The target is a rubrerythrin diiron-binding domain-containing protein from Planctomycetota: MGIPFSVGEVLEIAQQIERNGARFYRRAAEQAPSARVGETLLELAAMEDRHEQVFAAMAADLSDVERRPPAYDPYDESVQYMRAAAGGHVFDLRTDPVEWLEGSRTMQQVLGRAMELEKDSIVYYLGVRGVMPDDVGRARVDGVIREEMGHLTLLNTMVSMADEEAGA

The starting design is a 64-residue minibinder: SKEDYIKFLKEYIKYIEKPIKKLEERIKNLSPDEKFLKKVYEEIIEKLKKFREILKNILKELES

Co-folded model of the target and the binder:
């Protein structure tokens, strides 16, 4: 296993990303211009909850070695570099994406922000896939990536629905 | 060790090339009318390239 950082930390960040995504979608649903848009946003939030559970189960299946940094990592900051590179730009954990919704936003702006967050998640999850220790874990991450790609198509369709309703 | 971490970074940077190449091939196979998918793939590619550059910069610092 020559991995110089904890796979558990990588999976914990993935859980936080999904948790924040679910919170974002639920808050966005409160601003929905119609029941249809609101229900779809709540479905997306539920899908994010399921993805959090997938990553949590993967983390629970890790061995003690995979859960901890290697004992001979004299550069304990190497884990910090990988976390920052994978999550720092894409997900600033010091900034809650729900706070962005507290501003005055159109539903089109909300949906566009959601699409950016989904693309950032896909990039991080491609990175997670690369450090998974076995084919089962990689397949589970691939399934999440596939669903996140489907979210982008759904969000794009919803932009058209929100534009029509805002124009009324 | 530092050398193990350097070896990991080199392998991981090489790994990141695979999804970039696959998405670039997907773009070439899209019809001209699939503009939304093309834009999505292009943006994911650009984000992956930025991530790769971050990793390369870390590698340069460790090898200096």

The site is mostly helical and combines hydrophobic side chains, such as the target's Tyr81, Met82, Leu126 and Met149, with a charged patch at Glu116, Lys119 and Asp120. The binder meets it with two helices, the first carrying Tyr5, Phe8, Tyr12 and Tyr15, and the second running through Phe36 to Ile58. All structures and binding changes here are computed, and none has been checked by experiment.

Each mutant is made from the working design, the best so far, and compared with it.

## Mutant 1

Binder Lys2 has no steady contact, Tyr15 rests on target Gly130, and Lys47 forms salt bridges with target Glu116 and Asp120 while touching Lys119 and Val123. Do K2F, Y15D and K47M together raise binding?

Result: They don't; predicted binding falls sharply, and the binder cannot be placed reliably. Losing an aromatic contact or the salt bridges could be responsible, but the effects cannot be separated.

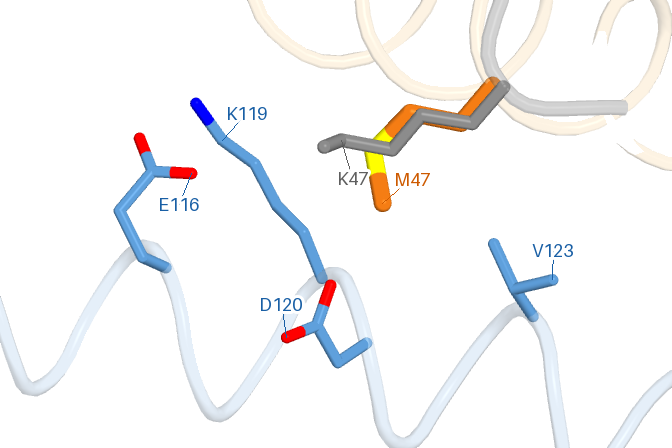
K47M beside target Glu116, Lys119, Asp120 and Val123, with the old side chain gray, the new one orange and target residues blue. In every panel, a dashed line is a polar contact in that particular model; the text goes by what most predictions agree on, which may be fewer bonds.

## Mutant 2

Binder Glu43, in helix 2, forms a salt bridge with target Lys119 but lies near the like-charged Glu116. Would E43L hurt binding?

Result: Yes, it is predicted to hurt badly, leaving no dependable pose. Pairing with Lys119 probably matters more than relieving the repulsion.

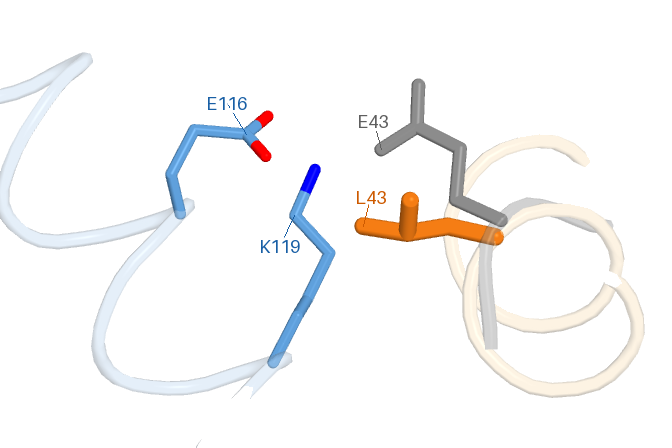
E43L laid onto the earlier design's pose, near target Glu116 and Lys119.

## Mutant 3

Binder Arg26, in helix 1, makes no steady target contact. How would you describe the impact of R26I?

Result: Positive, by prediction, and this becomes the working design. Ile26 makes no steady contact either, so the effect seems indirect. The pose shifts, bringing binder Lys2, Tyr5 and Phe36 against target Tyr72, Pro74 and Met115, respectively. Binder Lys47 leaves target Glu116 and Lys119, and Leu48 leaves Val123.

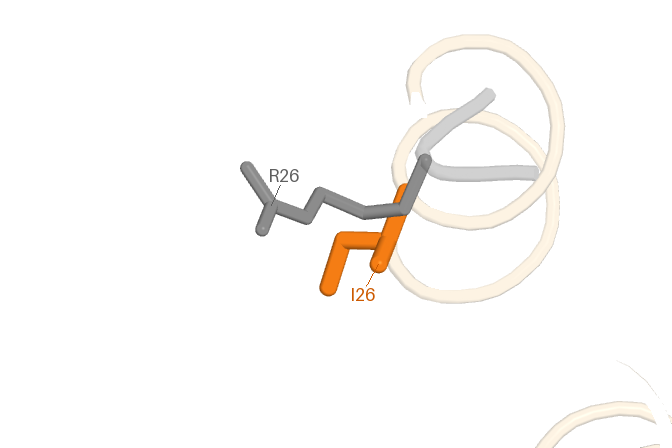
R26I, with no target residue close enough to draw.

## Mutant 4

Binder Ile44, in helix 2, sits against target Ile122 and Met149. Predict the effect of I44L on complex formation.

Result: It is predicted to be strongly disfavoured. Leu44 keeps Ile122 but trades Met149 for Lys119. The pose shifts: binder Lys47 regains target Glu116 and Lys119, while the start of helix 1 leaves target Tyr72 and Pro74. Leucine's different branching may reseat the binder in this design.

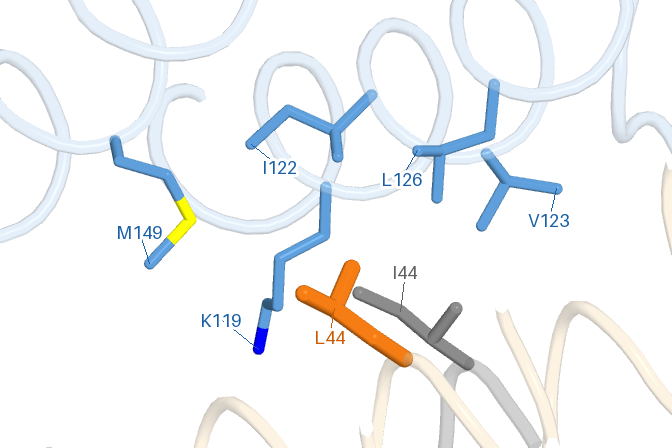
I44L among target Lys119, Ile122, Val123, Leu126 and Met149.

## Mutant 5

Binder Tyr5 touches target Pro4, Tyr72 and Pro74, Phe51 touches target Met82 and Ala85, and Glu61 has no steady partner. Do Y5F, F51P and E61Y together raise binding?

Result: They don't; predicted binding is far weaker, with no reliable pose. Proline inside helix 2 is a suspect because it lacks the backbone NH for helical hydrogen bonding, but this mutant does not isolate it.

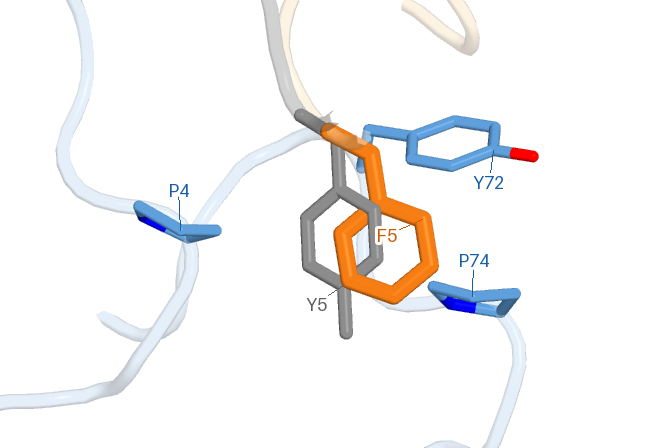
Y5F laid onto the earlier design's pose, near target Pro4, Tyr72 and Pro74.

## Mutant 6

Binder Glu61, near the end of helix 2, has no steady target contact. Would E61Y alone hurt binding?

Result: No, little effect is predicted. Tyr61 also finds no steady partner, which may explain the indifference. The working design keeps Glu61.

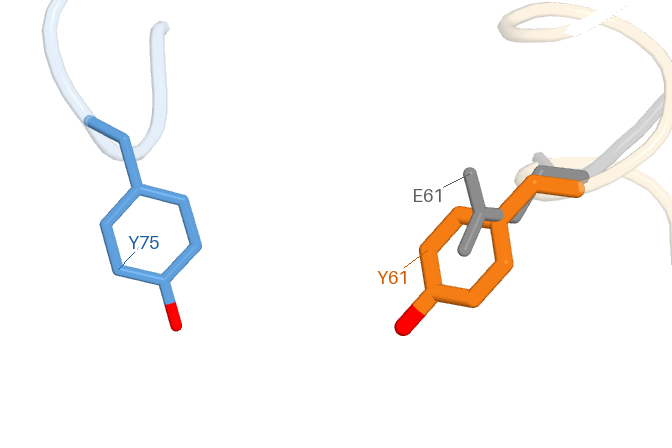
E61Y near target Tyr75.

## Mutant 7

Binder Phe51 lies against target Met82 and Ala85. What impact would you expect from F51I?

Result: A negative one, by prediction. Ile51 touches Ala84 and Ala85 but misses Met82. Binder Ile54 and Ile58 lose target Tyr81, and binder Tyr5 trades Pro74 for Glu77. The smaller side chain probably fills this hydrophobic spot less well.

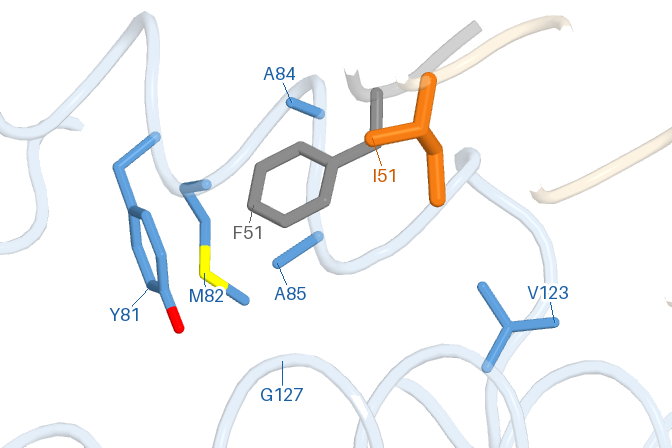
F51I among target Tyr81, Met82, Ala84, Ala85, Val123 and Gly127.

## Mutant 8

F51R replaces the same ring, which touches target Met82 and Ala85, with a long, charged side chain. Predict the effect on complex formation.

Result: It is predicted to be strongly disfavoured. Arg51 hydrogen-bonds to the Ala85 backbone and touches Gly87, but loses Met82. Binder Tyr5, Val40 and Ile58 also lose contacts. The hydrogen bond apparently cannot repay putting a charge where a hydrophobic ring sat.

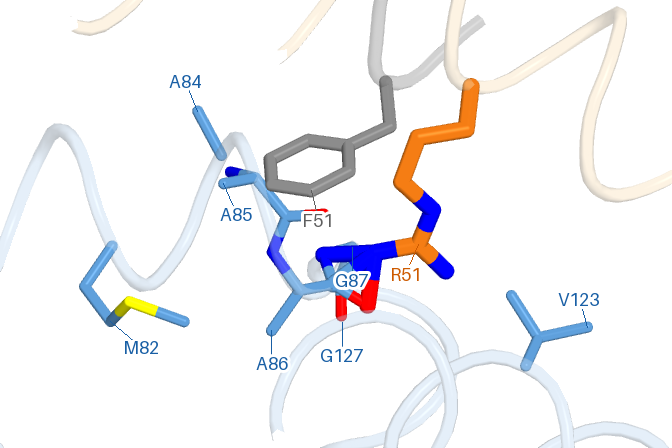
F51R near target Met82 and Ala84 through Gly87.

## Mutant 9

Binder Phe8 touches target Pro4 and Phe5, Ile58 touches target Tyr81, and Glu61 has no steady partner. Do F8W, I58L and E61Y together raise binding?

Result: They do, by prediction, and all three enter the working design. Trp8 keeps Pro4 and Phe5 and adds Val131, Leu58 keeps Tyr81, and Tyr61 meets target Tyr75. Broader hydrophobic coverage may explain the gain. E61Y alone made little difference, and neither of the others is isolated.

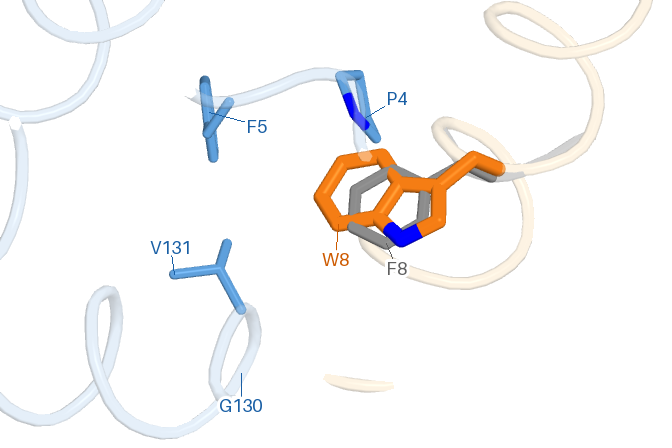
F8W beside target Pro4, Phe5, Gly130 and Val131.

## Mutant 10

Binder Phe51 still rests on target Met82 and Ala85. Would F51P alone hurt binding?

Result: Yes, a large loss is predicted. Pro51 retains only Ala85, and binder Tyr12 loses target Gly127. Proline probably strains the helix and, like isoleucine and arginine, it misses Met82. This mutation could account for mutant 5.

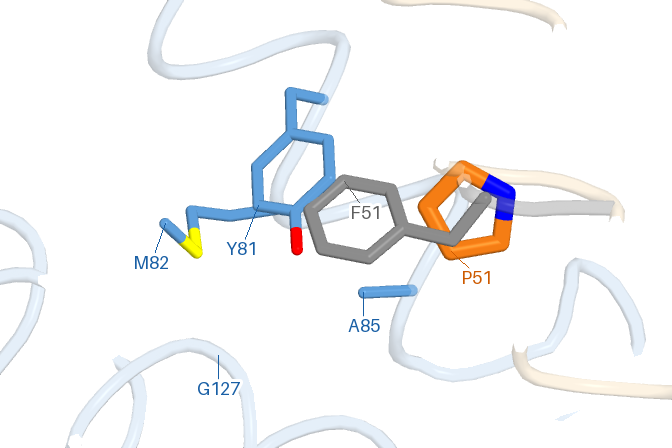
F51P near target Tyr81, Met82, Ala85 and Gly127.

## Mutant 11

Binder Ile44 touches target Ile122 and Met149, and the working design now carries Trp8, Leu58 and Tyr61. How would you describe the impact of I44L here?

Result: Negligible, by prediction, and Ile44 stays. Leu44 adds Lys119 while keeping both Ile122 and Met149. Unlike in mutant 4, the pose holds, so tolerance of leucine seems to depend on the rest of the interface.

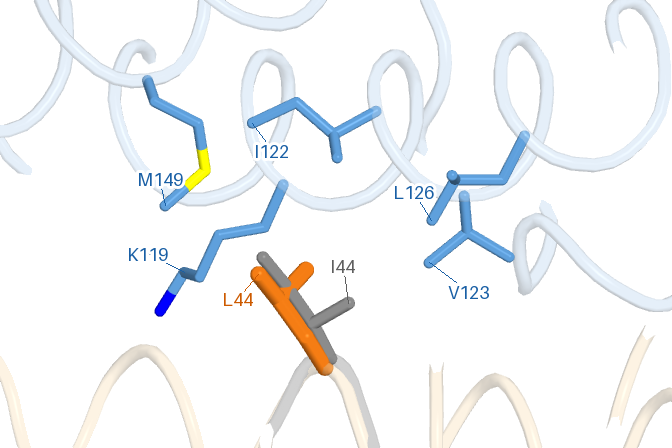
I44L among target Lys119, Ile122, Val123, Leu126 and Met149.

## Mutant 12

Binder Tyr15 hydrogen-bonds to the target's Leu126 backbone and lies on Arg129 and Gly130. Binder Ile54 touches target Tyr81, Ala84 and Ala85, and Tyr61 touches target Tyr75. Predict the effect of Y15T, I54F and Y61I on complex formation.

Result: It is predicted to be disfavoured. Thr15 only grazes Gly130, Phe54 keeps just Tyr81, and Ile61 has no steady contact. Threonine looks too short and phenylalanine may be too bulky, but the loss cannot be assigned to one mutation.

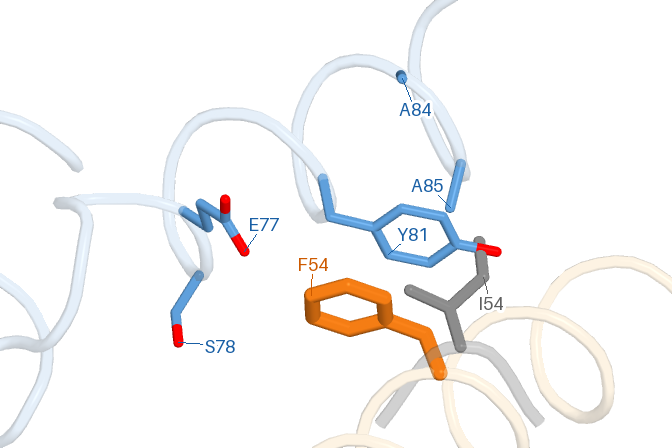
I54F near target Glu77, Ser78, Tyr81, Ala84 and Ala85.

## Mutant 13

Binder Tyr61 rests against target Tyr75. Does Y61L raise binding?

Result: It doesn't; predicted binding is flat, and Tyr61 stays. Leu61 has no steady partner, so the Tyr75 contact seems to contribute little. That points toward positions 15 and 54 in mutant 12.

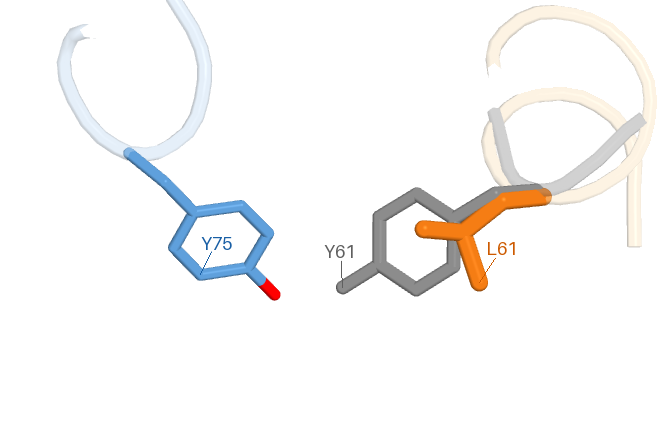
Y61L near target Tyr75.

## Mutant 14

Binder Glu43 touches target Lys119 and pairs with its charge, close to target Glu116. Would E43D hurt binding?

Result: No, it is predicted to help, and Asp43 joins the working design. It keeps the salt bridge and remains near Glu116, so the contacts do not explain the gain. Together with E43L, this suggests that the negative charge is worth keeping.

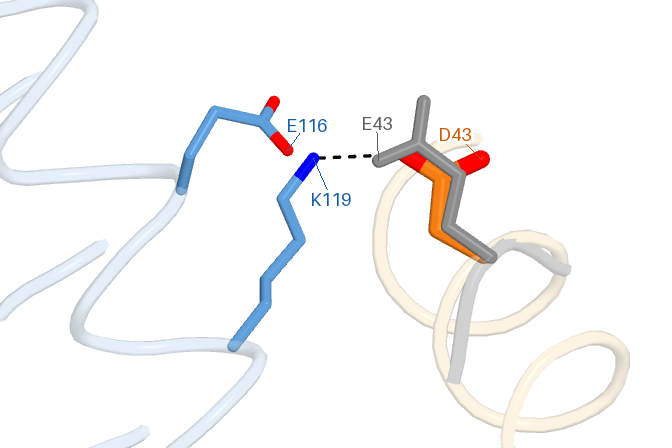
E43D beside target Glu116 and Lys119.

## Mutant 15

Binder Leu23, in helix 1, has no steady target contact. What impact would you expect from L23Y?

Result: A positive one, by prediction, and Tyr23 is carried forward. It reaches target Leu126, and binder Val40 gains contact with target Met149. The longer aromatic side chain probably spans a gap that leucine leaves open.

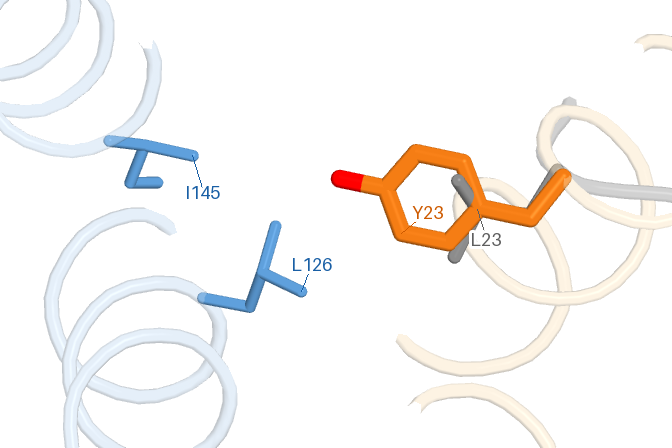
L23Y near target Leu126 and Ile145.

## Mutant 16

Binder Val40, in helix 2, sits against target Met149. Predict the effect of V40G on complex formation.

Result: It is predicted to be disfavoured, and Val40 stays. Gly40 loses Met149 and only brushes target Lys119. Removing the side chain probably leaves a gap and makes the helix more flexible.

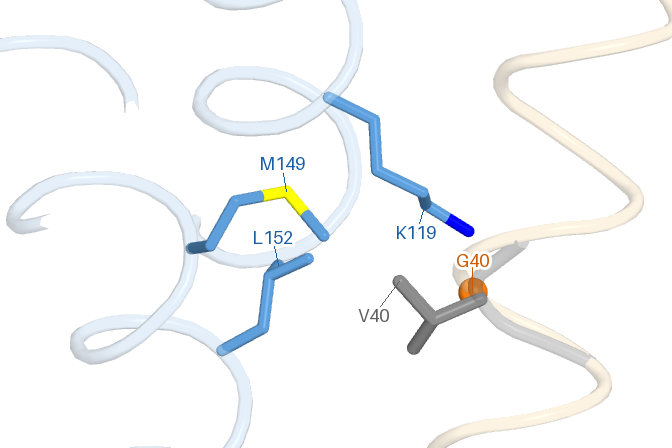
V40G near target Lys119, Met149 and Leu152.

## The final design

The best design is mutant 15, which carries F8W, L23Y, R26I, E43D, I58L and E61Y: SKEDYIKWLKEYIKYIEKPIKKYEEIIKNLSPDEKFLKKVYEDIIEKLKKFREILKNLLKYLES

It is predicted to bind far better than the starting design, and its interface is modelled with confidence.

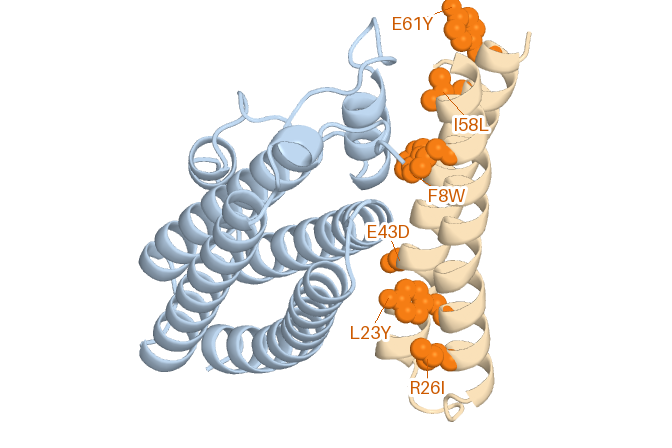
The whole final complex, with the target pale blue, the binder pale orange and side chains that differ from the start as orange spheres.

## What this target wants

Along binder helix 1, the predictions favour aromatic side chains. Tyr23 reaches target Leu126, and Trp8, tested only in combination, covers target Pro4, Phe5 and Val131. Tyr5, Tyr12 and Tyr15 combine packing with hydrogen bonds to target Ser78 and the backbones of Gly127 and Leu126, respectively. Isoleucine is favoured over arginine at position 26 despite having no steady contact.

Along helix 2, they favour hydrophobic packing: Phe51 on target Met82 and Ala85, Val40 and Ile44 on Met149, and Ile54 and Leu58 on Tyr81. Binder Phe36, Tyr41 and Leu48 add to this face but are untested. Position 43 calls for an acid facing target Lys119, preferably aspartate, while binder Lys47 pairs with target Asp120. Position 61 appears tolerant.

The predictions argue against isoleucine, arginine or proline at position 51, leucine at 43 and glycine at 40. Leucine at 44 is neutral at best, and shortening Tyr15 is suspect, though tried only alongside other mutations.